The starting design was a 64-residue minibinder that laid its first strand along a strand of the target, a Regulator of ribonuclease activity B domain-containing protein from Cellvibrio.

Target sequence: MEFPNDDDGGLLQMLHEHGIDLTAPMDLEFGVHCPDEATALQIETALQAAGYKAHALYDEGDLEEGEVMTAENEESWPFWAVVVFINMVPEYHEIQRIQAHLNELAGPLGGKSDGWGAVIE

Starting design: MRARFEVRNGLVRVIPLPGATDAEFERVVRTAYRIFAPDDSRRVRRGSRRASERQARILARRRR

Predicted structure:
Amino acid sequence: MEFPNDDDGGLLQMLHEHGIDLTAPMDLEFGVHCPDEATALQIETALQAAGYKAHALYDEGDLEEGEVMTAENEESWPFWAVVVFINMVPEYHEIQRIQAHLNELAGPLGGKSDGWGAVIE
Amino acid sequence: MRARFEVRNGLVRVIPLPGATDAEFERVVRTAYRIFAPDDSRRVRRGSRRASERQARILARRRR
């Protein structure tokens, strides 16, 4: 099975290689990156009003033990987020549509759709 | 195998969940390097078991 050569396709490939049936619905988690708590709360409300199951939370980031925040590792800093839970067939174009729609709703408020993920068992 | 996979802000995060063995998790990490970052390991971030488990429990409760 071939997958598009981008991050969404790569994540689908990860799921496929770990035995996930990509033709069946599964729980996906979409993320919106926010600059602060107030923005995350506004976006949570806006996404809920649009019908999404959305929750603001503080993501602890990806800094390793002993690392400090610097300009060079900003992508790994802790940040405020809104996580959107959707049970769906993980079809590539629909995943892209959802990210675009989240970005359309969050962008005017200062947020940015920044990806998605899933749990496997 | 129990793990969480995600791409966020250009980083690939691979997070072990309770019940994952070290060997199973290392296979997942190796697969992530092959797919996303064959020559740039900074793109793939592995979560610590303790911090990742706390975050995963929060998300699991909110998923319900």
């Amino acid at each position: 099975m071939e997958f598009p050569n981008d991050d969404d396709g790569g994540l689908l490939q990860m799921l496929h290689e770990h035995g996930i049936d990509l033709t069946a619905p599964m729980d996906l988690e979409f993320g919106v990156h926010c600059p602060d708590e107030a923005t995350a709360l506004q976006i949570e409300t806006a996404l809920q009003a649009a019908g999404y199951k959305a929750h603001a939370l503080y993501d602890e980031g990806d800094l390793e033990e002993g690392e400090v925040m610097t300009a060079e590792n900003e992508e790994s800093w802790p940040f405020w987020a809104v996580v959107v839970f959707i049970n769906m067939v993980p079809e590539y174009h629909e995943i892209q549509r959802i990210q675009a729609h989240l970005n359309e709703l969050a962008g005017p408020l200062g947020g940015k759709s920044d990806g998605w993920g899933a749990v496997i068992e | 195998m129990r793990a969480r996979f995600e791409v966020r802000n250009g980083l690939v995060r691979v997070i072990p969940l309770p019940g994952a063995t070290d060997a199973e998790f290392e296979r997942v990490v190796r697969t992530a390097y092959r797919i996303f970052a064959p020559d740039d390991s900074r793109r793939v971030r592995r979560g610590s078991r303790r911090a990742s488990e706390r975050q995963a429990r929060i998300l699991a409760r909110r998923r319900r």

All structures and outcomes described here were computed, and none was measured at the bench. Backbone hydrogen bonds joined the binder's first strand to target Trp116, Ala118 and Ile120. Its first helix rested against the target helix bearing Leu11, Met14 and His18, while its second crossed the target's sheet near Phe85. Each design was made from, and compared with, the best so far, called the parent.

The first design carried Val7Ser+Phe36Tyr. Binder Val7, in the first strand, and Phe36, in the first helix, both touched target Asp7 and Leu11, and Phe36 also met Gly10 and Met14. The pair underperformed in silico. Ser7 lost contact with Asp7, and Tyr36 left Met14 while hydrogen bonding to the target backbone. Hydroxyl groups may have suited this partly nonpolar patch poorly, but neither change could be blamed alone.

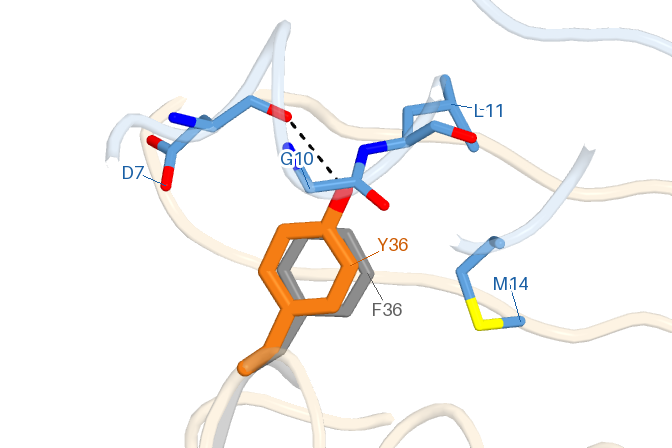
Phe36Tyr, with the old side chain in gray, the new one in orange, and target Asp7, Gly10, Leu11 and Met14 in blue. In every panel, a dashed line is a polar contact in that particular model; the text follows the consensus of the predictions, so the two can differ.

Phe5Asp replaced a first-strand ring that sat among target Leu11, Met14, Leu15, His18 and Ile120. It was predicted to be severely damaging. The binder could not be placed with confidence, probably because burying a carboxylate in a hydrophobic pocket is costly.

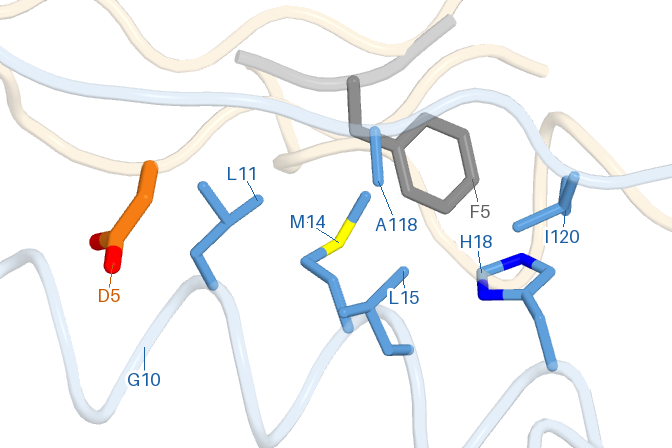
Phe5Asp laid onto the parent's pose, among target Leu11, Met14, Leu15, His18 and Ile120.

In Ile35Lys+Ala51Tyr, the first-helix isoleucine had lain against target Gly10, Gln13 and Met14, and the second-helix alanine had grazed Glu60. This design was much less likely to bind, by the model. Lys35 added a hydrogen bond to target Gln13, and Tyr51 one to Asp59. A charge beside Met14 or the bulk of the tyrosine may have outweighed both.

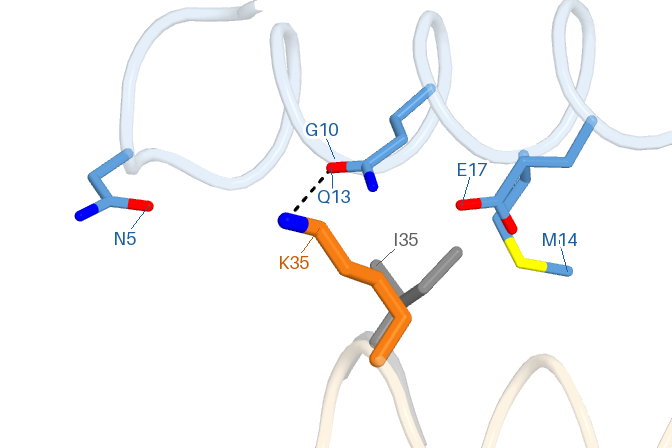
Ile35Lys beside target Gly10, Gln13, Met14 and Glu17.

Ala3Ile enlarged a first-strand residue that met target Ile120 through a backbone hydrogen bond. The change was predicted to be advantageous, and this design became the parent. Ile3 kept that bond and added no contact, so the interface did not explain the gain. A beta-branched side chain may have steadied the strand.

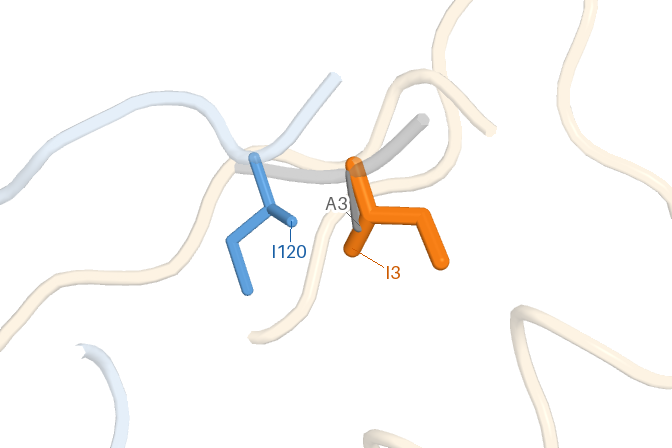
Ala3Ile next to target Ile120.

Arg63Ile removed a second-helix arginine that formed a salt bridge with target Asp27 and also contacted Phe85 and Lys53. The model treated it as neutral, and the parent was kept. Ile63 found no lasting partner on the target, suggesting that these contacts near the chain's end contributed little.

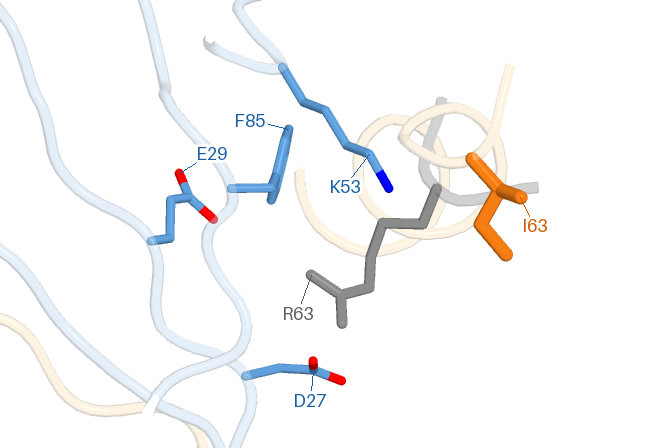
Arg63Ile with target Asp27, Glu29, Lys53 and Phe85.

Ile35Phe returned to the binder position over target Gly10, Gln13 and Met14. It was expected to hurt binding. The ring reached Glu17 but lost Gly10, so isoleucine probably fitted the shallow surface at that glycine better.

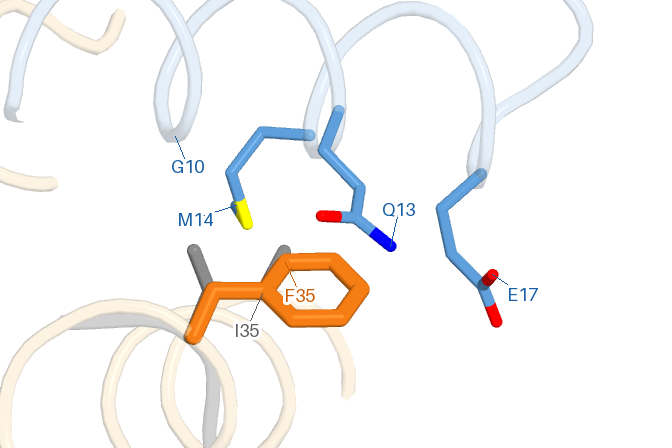
Ile35Phe against target Gly10, Gln13, Met14 and Glu17.

Phe5Ile+Arg61Leu altered the binder residue lodged among target Leu11, Met14, Leu15 and Ile120, along with a second-helix arginine that had no consistent partner. The design outperformed the parent in silico and replaced it. Ile5 kept all of those neighbors except Leu15, while Leu61 settled against target His55 and Phe85. A strand-favoring residue in the pocket, new nonpolar contact on the sheet, or both could have been responsible.

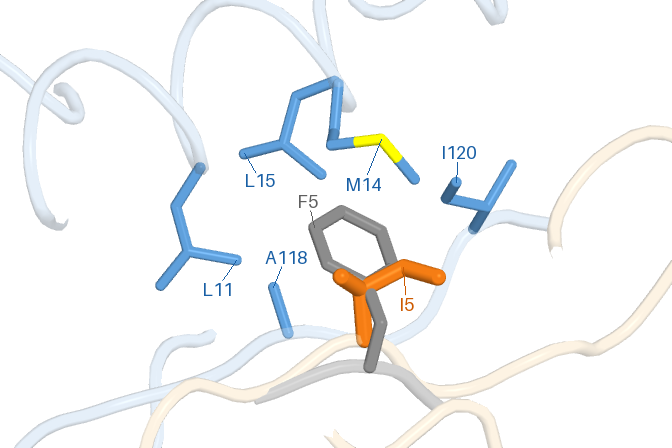
Phe5Ile among target Leu11, Met14, Leu15, Ala118 and Ile120.

Leu11Asn+Leu59Tyr exchanged two binder leucines, one in the second strand against target Glu75 and one in the second helix just brushing Glu29. The pair was predicted to be tolerated but was not carried forward. Asn11 hydrogen bonded to target Ser76 and the Glu75 backbone, and Tyr59 met Val119. The new polar bonds may only have repaid the cost of displacing water.

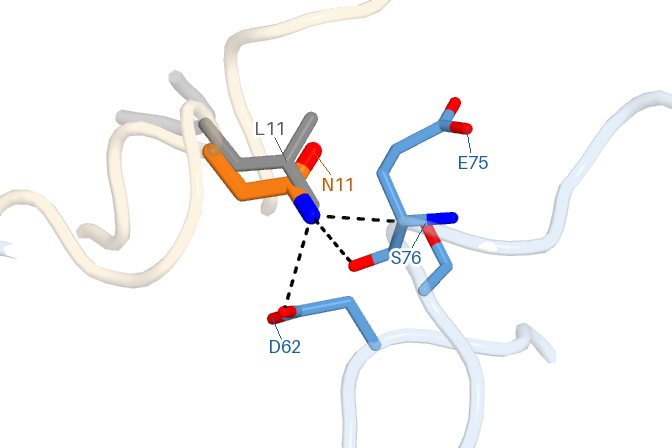
Binder Leu11Asn near target Asp62, Glu75 and Ser76.

Arg13Lys+Phe36Asp changed a second-strand arginine paired with target Asp59 and Asp62, and the ring covering target Asp7, Gly10, Leu11 and Met14. Predicted binding was about the same, and the parent stayed. Lys13 retained the Asp62 bridge, whereas Asp36 fell out of contact. New contacts from binder Val12 to target Met14 and from binder Arg27 to target His18 may have compensated.

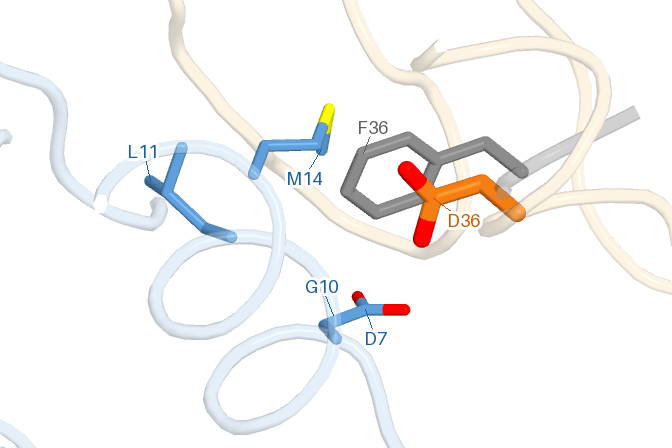
Phe36Asp with target Asp7, Gly10, Leu11 and Met14.

In Val7Met+Arg27Thr, the valine had touched target Asp7 and Leu11, and the first-helix arginine had only skimmed His18. The design matched the parent in silico without displacing it. Met7 traded Leu11 for target Gly115, and Thr27 remained marginal. One flexible, nonpolar residue seemed able to stand in for the valine, with the backbone bond to target Trp116 intact.

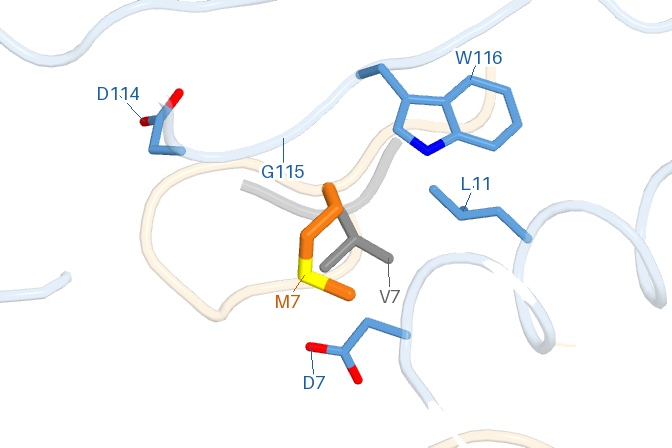
Val7Met beside target Asp7, Leu11, Gly115 and Trp116.

Arg4Tyr+Arg13Gln replaced two salt-bridging arginines. Binder Arg4, in the first strand, had paired with target Glu29 and lain over Gly117 and Val119, while Arg13 had paired with Asp59 and Asp62. The result was more likely to bind, by the model, and became the parent. Tyr4 hydrogen bonded to Glu29 and covered Gly117, Ala118 and Val119, whereas Gln13 hardly reached Asp62. A flat ring over a strand glycine was a plausible source of the gain, although neither change was tested alone.

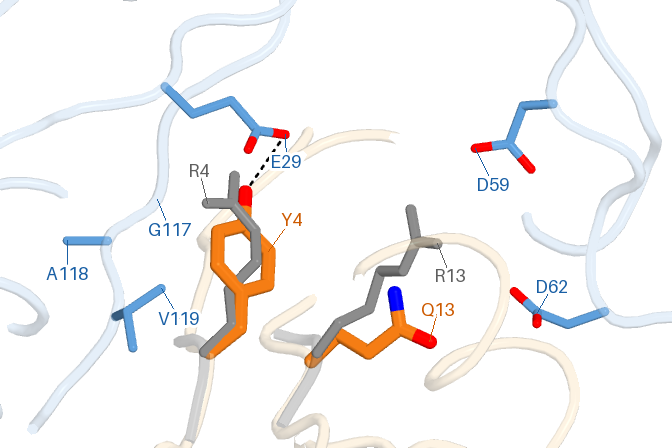
Arg4Tyr+Arg13Gln with target Glu29, Asp59, Asp62, Gly117, Ala118 and Val119.

Ile3Trp+Leu59Tyr put aromatic rings where the isoleucine had bonded to the backbone of target Ile120 and the leucine now touched Val119. Both together were predicted to be tolerated, leaving the parent in place. Trp3 reached target Met14, His18 and Ile120, and Tyr59 hydrogen bonded to Glu121. However, binder Tyr4 lost Glu29 and binder Ile5 lost Ile120, which may have canceled the gains.

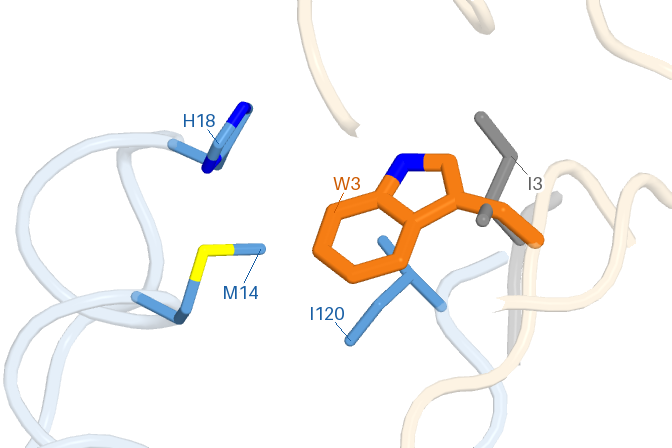
Ile3Trp near target Met14, His18 and Ile120.

Val7Tyr+Val28Phe enlarged the valine beside target Asp7 and Leu11 and a first-helix valine resting on His18. The combination was predicted to be damaging. Tyr7 hydrogen bonded to Asp7 but left Leu11, and Phe28 added contact with target Ile120. Either ring may have been too bulky for its site.

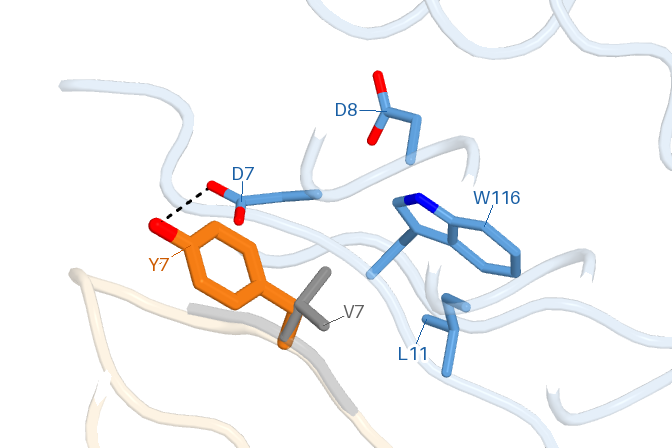
Val7Tyr beside target Asp7, Asp8, Leu11 and Trp116.

Glu6Asn+Arg57Lys changed a first-strand glutamate lying near the like-charged target Glu29 and a second-helix arginine at the fringe of Glu60. It was expected neither to help nor to hurt, and was not retained. Asn6 made only glancing contacts and Lys57 had no regular partner. Any relief of repulsion may have been offset by the lost backbone bond between binder Asn9 and target Asp114.

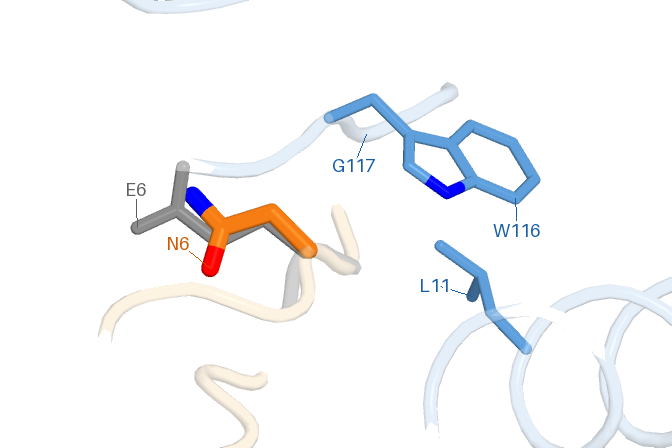
Glu6Asn with target Leu11, Trp116 and Gly117.

Ala37Gly+Arg45Leu altered a loop alanine without lasting target contact and a third-strand arginine that engaged target Asp62, Glu75 and Ser76. In silico the design performed like the parent, which was kept. Leu45 leaned on Glu75, while binder Ser48 bonded to Asp62 and binder Arg57 to Glu60. This acidic region appeared to accept alternative partners.

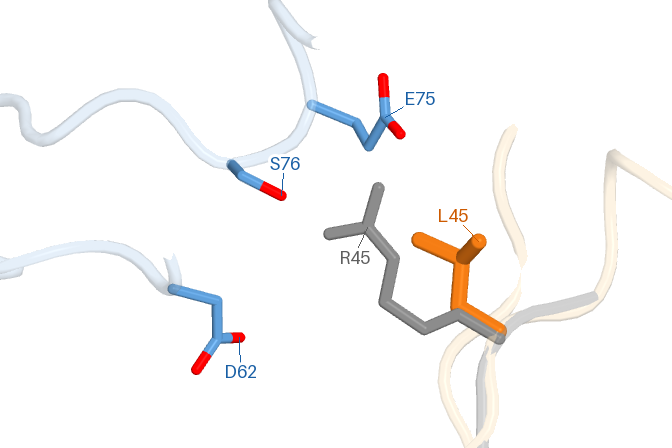
Arg45Leu near target Asp62, Glu75 and Ser76.

Ile3Arg+Leu17Tyr replaced the strand residue paired with target Ile120 and a loop leucine touching Val119. The design underperformed by a wide margin in silico. Arg3 and Tyr17 kept those same contacts, which left the loss unexplained. Weaker strand propensity or disturbed packing within the binder was possible.

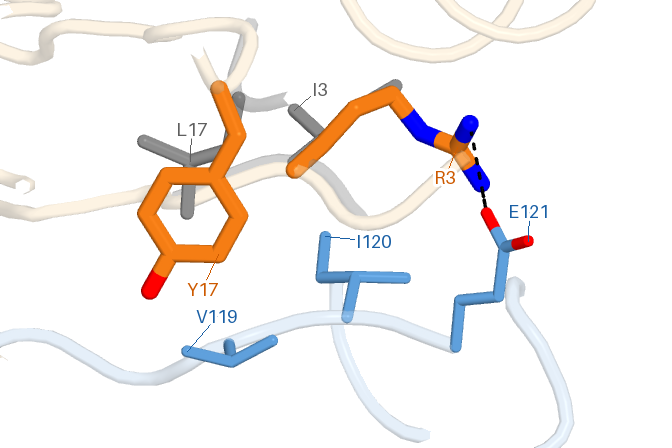
Ile3Arg+Leu17Tyr beside target Val119, Ile120 and Glu121.

The best design overall carried Ala3Ile+Arg4Tyr+Phe5Ile+Arg13Gln+Arg61Leu. It far outperformed the starting design in silico, and its interface was predicted with confidence.

Final design: MRIYIEVRNGLVQVIPLPGATDAEFERVVRTAYRIFAPDDSRRVRRGSRRASERQARILALRRR

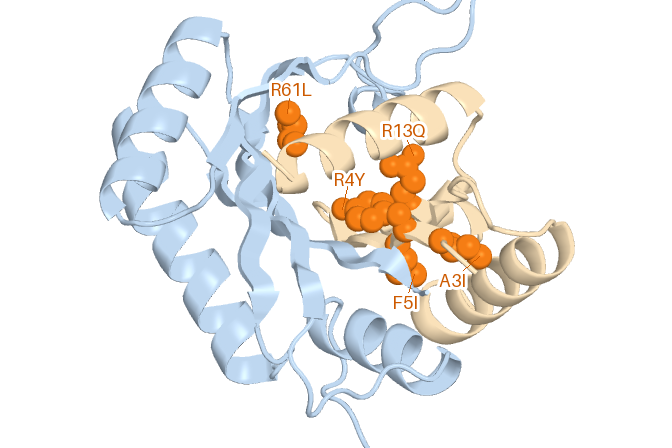
The whole final complex, with the target in pale blue, the binder in pale orange and the side chains that differ from the start as orange spheres.

Taken together, the predictions favored a binder whose first strand paired with target Trp116 to Ile120 and carried mostly nonpolar side chains. The preferred set was isoleucine at binder position 3, tyrosine at 4 over target Gly117, isoleucine at 5 in the pocket of target Leu11, Met14 and Ile120, and valine or methionine at 7. On the flanks, they favored binder Ile35 against the target helix and Leu61 against target His55 and Phe85. Among these preferences, only those at positions 3 and 35 were isolated by single changes.

Salt bridges from binder positions 13, 45 and 63 appeared dispensable, as did the Phe36 ring in one pairing, and extra hydrogen bonds did not reliably improve predicted binding. The predictions argued most clearly against aspartate at position 5, and also against phenylalanine at 35. With less certainty about which partner was at fault, they disfavored the pairs containing arginine at 3, serine or tyrosine at 7, or lysine at 35.